Student: The target is a ParB/Sulfiredoxin domain-containing protein from Hyphomicrobiales.

Target sequence: MSVDEMNRLIRRGLVAIVAMDVIDGKLDEEFEMSRAIEITERVKWSKGRVAPPADLTAQWDLDPAHFYLAYDGNDPDLHPGDQFALIEADVADVHGKLTYHSSRNKDPWHRQYRRGSERTAFRWFKGLPVTPPLINRVGDQIGIQGGNHRYHLAHYYKTDRMPFLVLNEDLAAVLDLLPTAVVRTEPAA

Starting minibinder: GWNIDIKKLIEFMRLYAKEYGIDISTKENMLALGRILLEEYAASQGTSGKEDIERILREIEEELS

Co-folded model of the target and the binder:
């Protein structure tokens, strides 16, 4: 582990543990730099706002290299993109089948959820995408294993249809439950 | 949850402490540095990270024992 590389990354603005993960080859330097800069910009944006955005359009990051973020994780090698299937489904179909744990009775701008919602809202406000939510089947219901804030914000802003991630092992069970679901191939030709 | 290799984290912390002149000659000082770095990491990720921080500190303490 190189002291010179550690210092370079920390001076560039990465926090120490992120720098360690970049040196170890676990995380991509340029991607993590963009996230570090974004946090600063988001804080300024949030402080300058009197009210939530009146309108946002959901935007989704379909790059498999980023799918580890569906778990709010830090290890792309533990969660490589090829363990996920990408599906598209009607939000109404998913929303009507959420488990109690994945359901919310307060809007995304309620104090309880605001901090998580601001992260996604800022990216969409800037025209930037976020990783789709990760879902699974629990009995005859849908659980959101990652991306609850992303999902509920998209629903709040009237997204009709959206992508979801599903582990390959769960795919058949989820498709049986969601009649509007279609498996997608890679987003770019 | 955070997936952090504890042995690598300890090695990194030793390099970090040496470079920045931080006293880690006691277990207590090592755990204090670990908490500082983990809290900084949690802030960078937009989360409190409380459960992950306490778990990882326990794992560091066990590895040092």
């Amino acid at each position: 582990m190189s002291v010179d590389e550690m210092n370079r990354l920390i001076r560039r603005g990465l926090v120490a543990i992120v720098a360690m993960d970049v040196i170890d080859g676990k995380l991509d330097e340029e991607f993590e730099m963009s996230r570090a800069i974004e946090i600063t910009e988001r804080v300024k944006w949030s402080k300058g706002r009197v009210a939530p955005p009146a309108d946002l359009t959901a935007q989704w990051d379909l790059d498999p290299a980023h799918f580890y973020l569906a778990y709010d994780g830090n290890d792309p090698d533990l969660h490589p993109g090829d363990q996920f299937a990408l599906i598209e489904a009607d939000v109404a179909d998913v929303h009507g089948k959420l488990t109690y744990h994945s359901s919310r009775n307060k809007d995304p701008w309620h104090r309880q959820y605001r901090r998580g919602s601001e992260r996604t809202a800022f990216r969409w406000f800037k025209g930037l995408p976020v990783t789709p939510p990760l879902i699974n089947r629990v009995g005859d219901q849908i659980g959101i294993q990652g991306g609850n804030h992303r999902y509920h914000l998209a629903h709040y802003y009237k997204t009709d249809r959206m992508p979801f991630l599903v582990l390959n092992e769960d795919l058949a069970a989820v498709l049986d439950l969601l009649p509007t679901a279609v498996v997608r191939t890679e987003p770019a030709a | 949850g955070w997936n952090i290799d504890i042995k690598k984290l300890i090695e990194f912390m030793r390099l970090y402490a040496k470079e920045y002149g931080i006293d880690i000659s006691t277990k207590e000082n090592m755990l204090a540095l670990g908490r500082i770095l983990l809290e900084e990491y949690a802030a960078s990720q937009g989360t409190s990270g409380k459960e992950d921080i306490e778990r990882i500190l326990r794992e560091i303490e066990e590895e040092l024992s």

Tutor: All structures and outcomes here come from computation, not from laboratory measurement.

Student: What does W2F+Q45R+G46E do to the binder?

Tutor: It brings a predicted gain and becomes the baseline. On helix 2, position 45 trades a hydrogen bond to target R35 for a salt bridge with target E32, despite R35's nearby positive charge. Loop residue E46 keeps the backbone hydrogen bond to target R119, adding packing against the target's I39 and R119 and a salt bridge to its R42. Position 2 only grazes the target either way. The new charge pairs probably help, though neither is isolated.

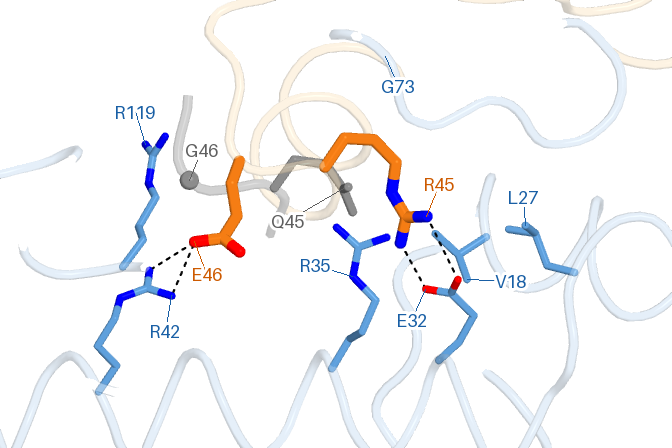
Q45R+G46E near target E32, R35, R42 and R119, with old side chains gray, new ones orange and target residues blue. These views use one predicted model apiece and draw its polar contacts as dashes; the text follows the consensus of the predictions, so the two can differ.

Student: How does F12Y+Y16Q+R45P fare?

Tutor: It is computed to be strongly unfavorable, with no reliable placement on the target. In the baseline, F12 and Y16 on helix 1 cover the target's hydrophobic M1, M6, I10, A16 and M20. Glutamine may cover this patch poorly, while proline removes the charge paired with target E32 and could distort helix 2.

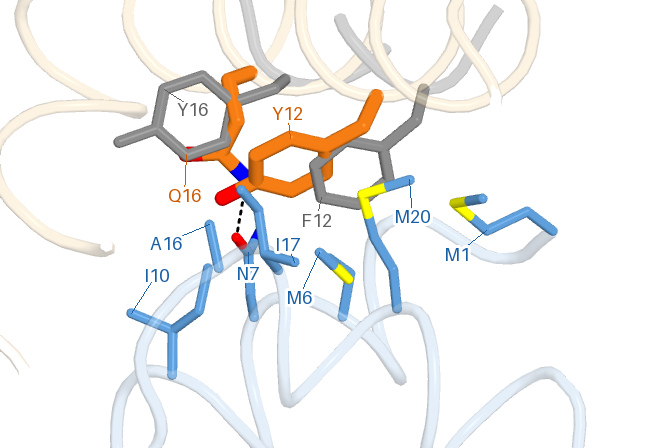
F12Y+Y16Q among target M1, M6, I10, A16 and M20.

Student: What about E19D?

Tutor: Predicted affinity is about the same, so E19 stays. The shorter acid on helix 1 stops packing against target N7 but still hydrogen-bonds to it and rests on target V3 and M6, which apparently suffices.

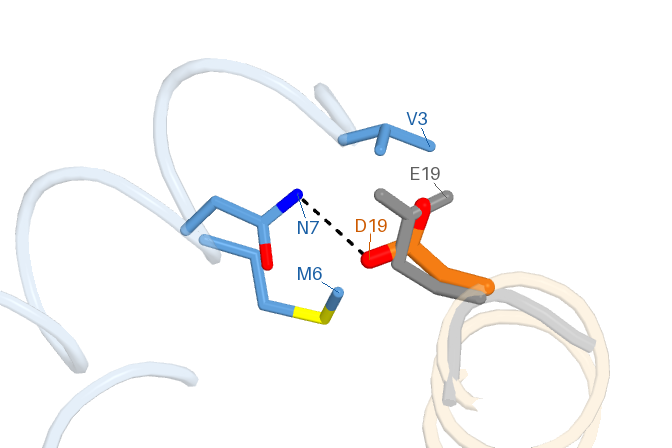
E19D beside target V3, M6 and N7.

Student: And restoring tryptophan with F2W?

Tutor: That is computed to be neutral, and F2 remains. Phenylalanine brushes target G73, and tryptophan brushes target N74. This suggests that the first candidate's gain comes from position 45, position 46 or both.

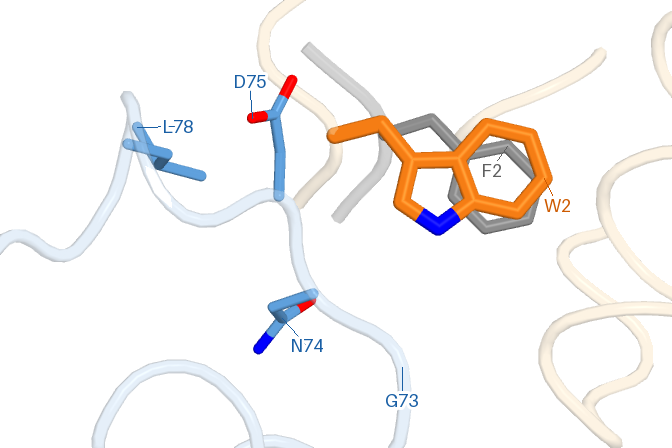
F2W near target G73 and N74.

Student: What happens with K8F?

Tutor: No appreciable change is predicted, and it is not adopted. This helix 1 position gives up a salt bridge with target D24, but the ring lies against target M1, M20 and D24. Wider packing may offset the missing charge pair.

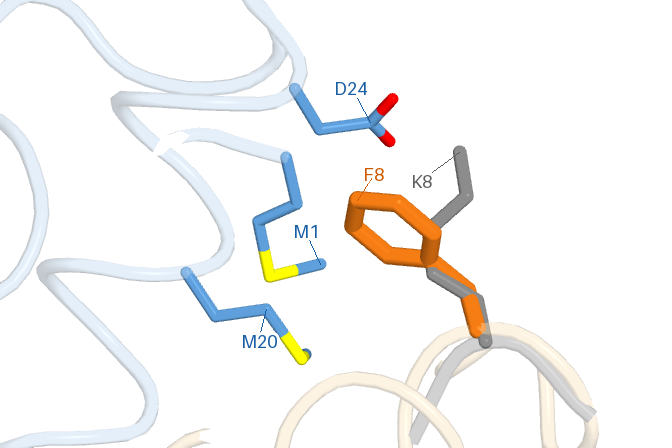
K8F beside target M1, M20 and D24.

Student: What if R45E reverses that residue's charge?

Tutor: It is expected to reduce affinity. Glutamate pairs with target R35 but sits near the negative target E32, the reverse of arginine's arrangement. Elsewhere, binder N3 loses its contacts with target K26 and L78, while binder I4 gains one with target I17. The two salt bridges seem not to be interchangeable, though the shifts elsewhere may contribute.

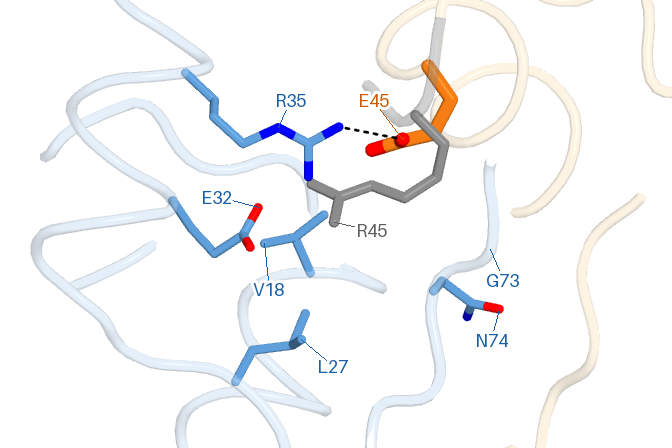
R45E near target E32 and R35.

Student: How does K8W+L9F+E46Q compare?

Tutor: The result is a large predicted loss, without a dependable model of the complex. It removes the charges that pair with target D24 and R42, and enlarges binder L9, which lies against target I17 and M20. Crowding there is plausible, but the replacements cannot be judged separately.

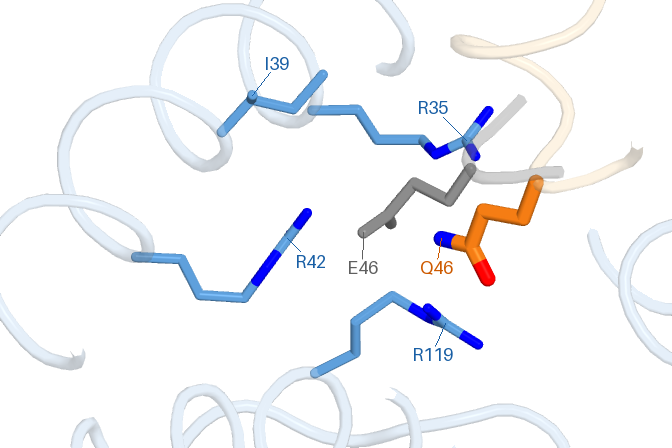
E46Q near target I39, R42 and R119.

Student: What comes of G1I+Y20E+E40H?

Tutor: Computed affinity holds level, and the baseline stands. Position 1 loses its faint touch on target D72 and G73. Position 20 loses its hydrogen bond to target N7, and binder E19 stops packing there. H40, like the glutamate, leans on target V15. The lost contacts appear dispensable in this combination.

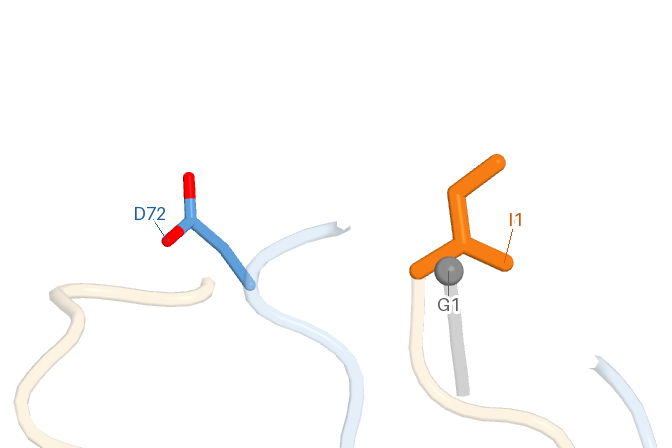
G1I near target D72.

Student: And K8R+Y41M+E46R?

Tutor: This candidate is expected to reduce affinity sharply, and its position on the target is uncertain. Methionine replaces a helix 2 ring resting on target I17 and V18, while R46 puts a positive charge where glutamate meets target R42 and R119. Repulsion is a reasonable but unconfirmed explanation.

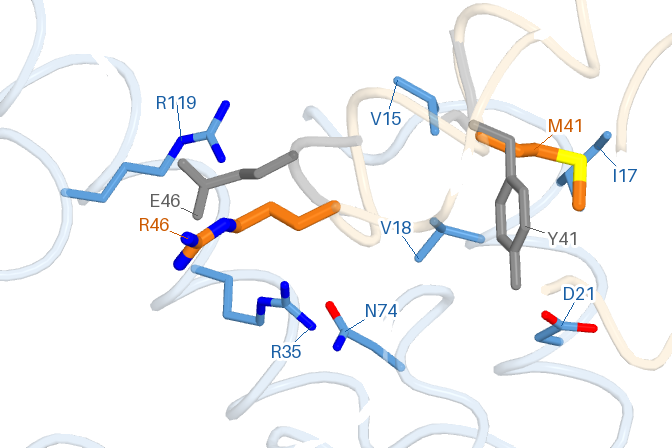
Y41M+E46R laid onto the baseline's pose, near target I17, V18, R35 and R119.

Student: What does Y20R+S44W+E46G give?

Tutor: It is a predicted tie, so nothing carries forward. On helix 2, W44 extends serine's contact with target V15 to target V18, E32 and R35. However, binder positions 45 and 46 lose their salt bridges to target E32 and R42, and position 20 its hydrogen bond to target N7. The added packing may balance those losses.

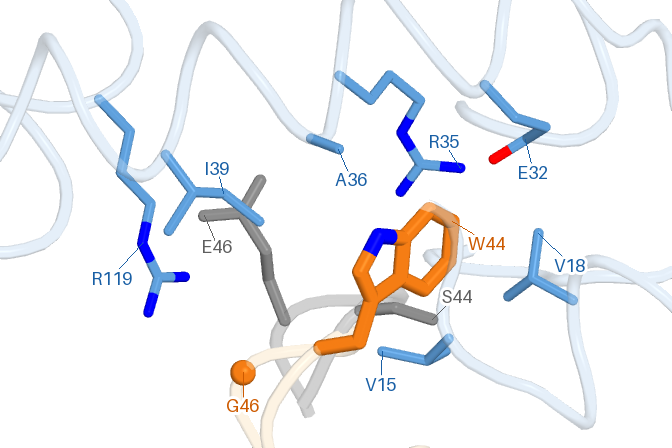
S44W+E46G near target V15, V18, E32, R35 and R119.

Student: How about L15A+S44T+R45T?

Tutor: It is computed to be unfavorable. On helix 1, alanine gives up leucine's packing against target M1 and V3. T44 still meets target V15, while T45 exchanges the salt bridge with target E32 for a backbone hydrogen bond to target R35. Either loss could matter, and new contacts elsewhere, including a hydrogen bond from binder Y41 to target D21, apparently fail to compensate.

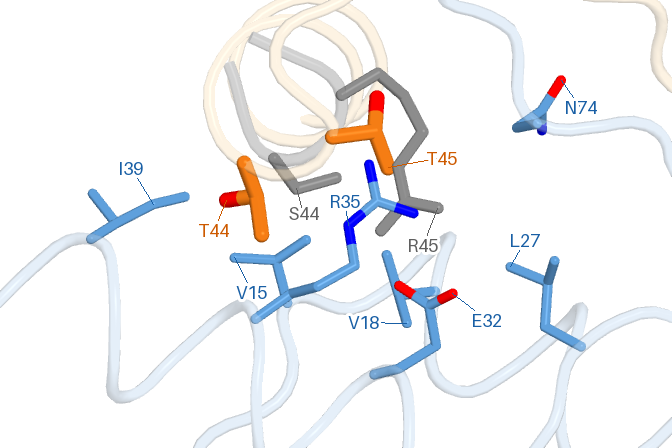
S44T+R45T near target V15, E32 and R35.

Student: What is the effect of N3E?

Tutor: Essentially none is predicted, and N3 stays. This loop position keeps its backbone hydrogen bond to target K26 and adds one to target N74, but leaves target L78. Backbone bonds need no particular side chain, which may explain the tolerance.

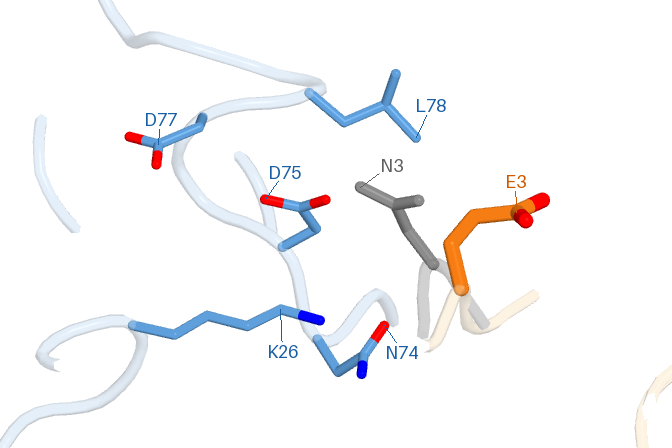
N3E near target K26, N74 and L78.

Student: And a ring there, N3Y?

Tutor: That too is computed to be neutral, and it is not kept. Tyrosine retains the packing against target L78 and loses the bond to target K26, while binder I4 picks up target I17. Neither of N3's contacts seems essential individually.

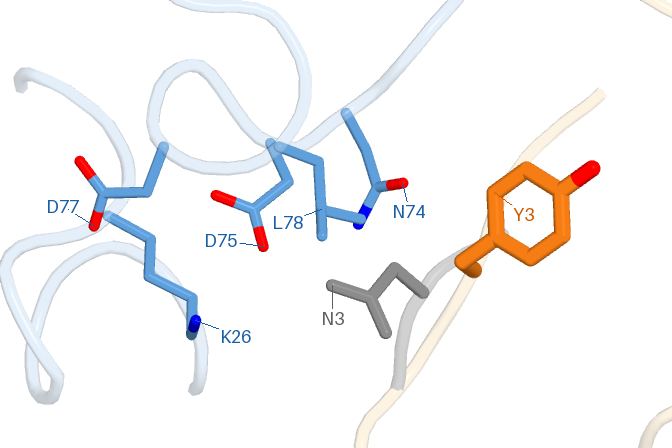
N3Y near target K26 and L78.

Student: Where does F12I+E40N+R45E land?

Tutor: A large loss is predicted, with no trustworthy bound arrangement. R45E is already unfavorable alone. Isoleucine may also fail to fill the ring's place among target M1, M6, A16 and M20, and asparagine may alter the contact with target V15, but their shares are unknown.

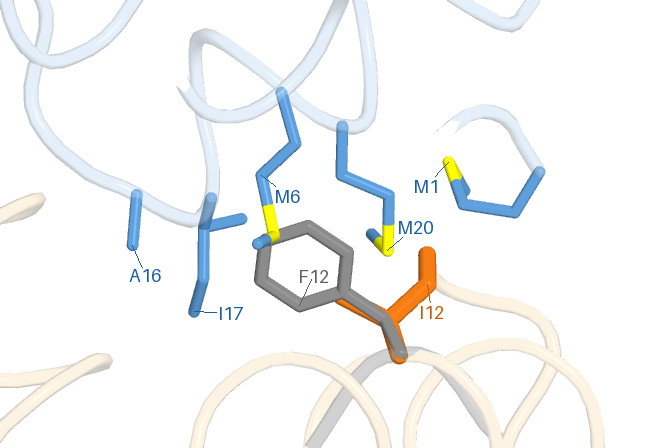
F12I laid onto the baseline's pose, among target M1, M6, A16 and M20.

Student: What about N3F+Y20H+E40P?

Tutor: It is computed to be very unfavorable, and the binder cannot be placed with confidence. Positions 3 and 20 tolerate other replacements, so suspicion falls on position 40, beside target V15. Proline lacks the backbone amide hydrogen that a helix relies on and may disrupt helix 2.

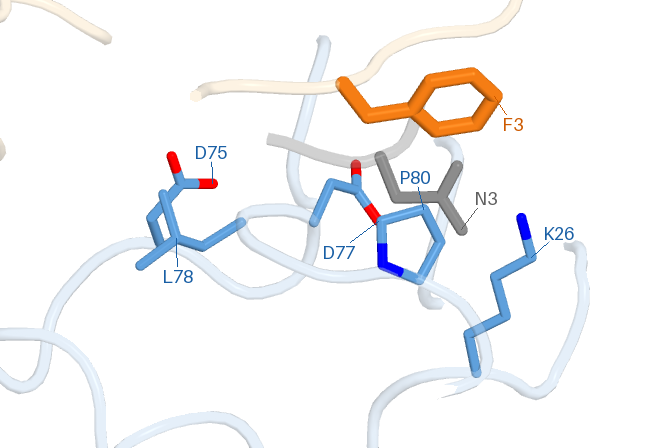
N3F near target K26, D75 and L78.

Student: How does G1A+F12Y+Y20R do?

Tutor: Expected affinity is about unchanged, as the baseline remains in place. Y12 keeps phenylalanine's packing and adds a hydrogen bond to the backbone of target A16. A1 and R20 only skim the target. Since tyrosine is accommodated here, the loss with F12Y+Y16Q+R45P more likely stems from Y16Q, R45P or both.

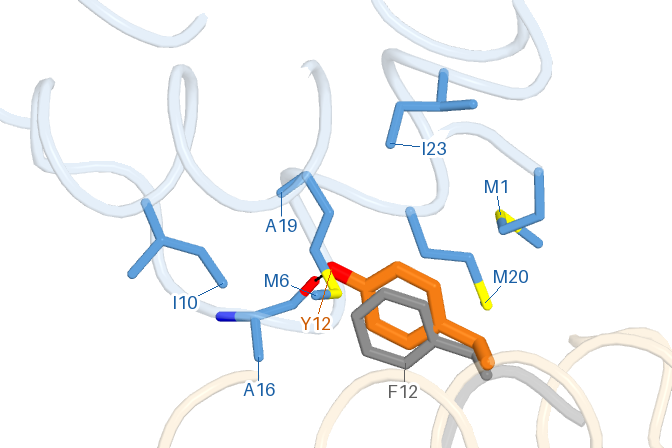
F12Y among target M1, M6, A16 and M20.

Student: What does Y41K do?

Tutor: It is expected to enhance affinity and becomes the baseline. Lysine gives up tyrosine's contact with target V18 but still lies along target I17, and it forms salt bridges with target D21 and D75, despite target K26 nearby. Its hydrocarbon stem and charged tip seem to suit a hydrophobic surface edged with acids. Binder G1 also gains backbone hydrogen bonds to target N74 and D75, and binder I4 meets target I17.

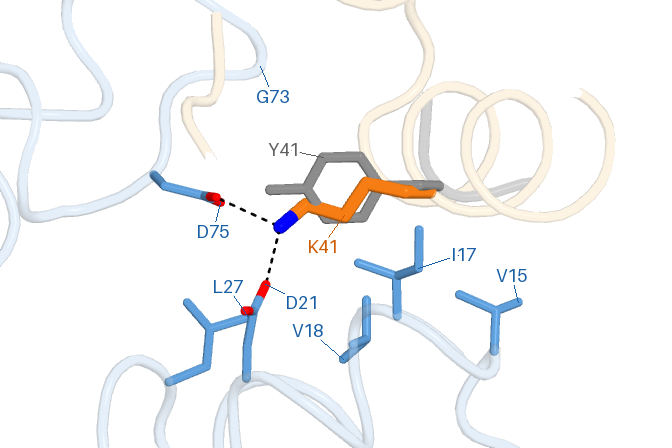
Y41K near target I17, V18, D21 and D75.

Student: Which design is best overall?

Tutor: The one carrying W2F+Y41K+Q45R+G46E, a large predicted gain over the start, with a confidently modelled interface.

Its sequence: GFNIDIKKLIEFMRLYAKEYGIDISTKENMLALGRILLEEKAASRETSGKEDIERILREIEEELS

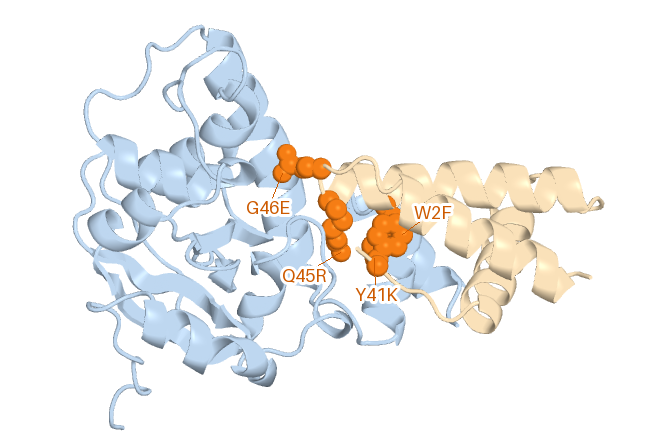
The whole final complex, with the target pale blue, the binder pale orange and side chains that differ from the start as orange spheres.

Student: So what does this target want from a binder?

Tutor: The predictions favor a hydrophobic core bordered by matched charges. The binder's aromatic F12 and Y16, together with L9 and L15, cover the target's M1, V3, M6, I10, A16 and M20, while binder I4, L9, L37 and L38 gather around target I17.

Around that core, they favor lysine at binder position 41 for target D21 and D75, arginine at 45 for target E32 and D75, and glutamate at 46 for target R42 and R119. Single replacements support the first two. The case for E46 is less direct, since glycine there ties when accompanied by Y20R+S44W.

Binder positions 1, 2, 3, 8, 19 and 20 accept some variation without predicted benefit. The predictions argue against an acid at 45 and, less certainly because the replacements come in groups, against proline in helix 2, a positive charge at 46, extra bulk at 9, and smaller side chains at 12, 15 or 16.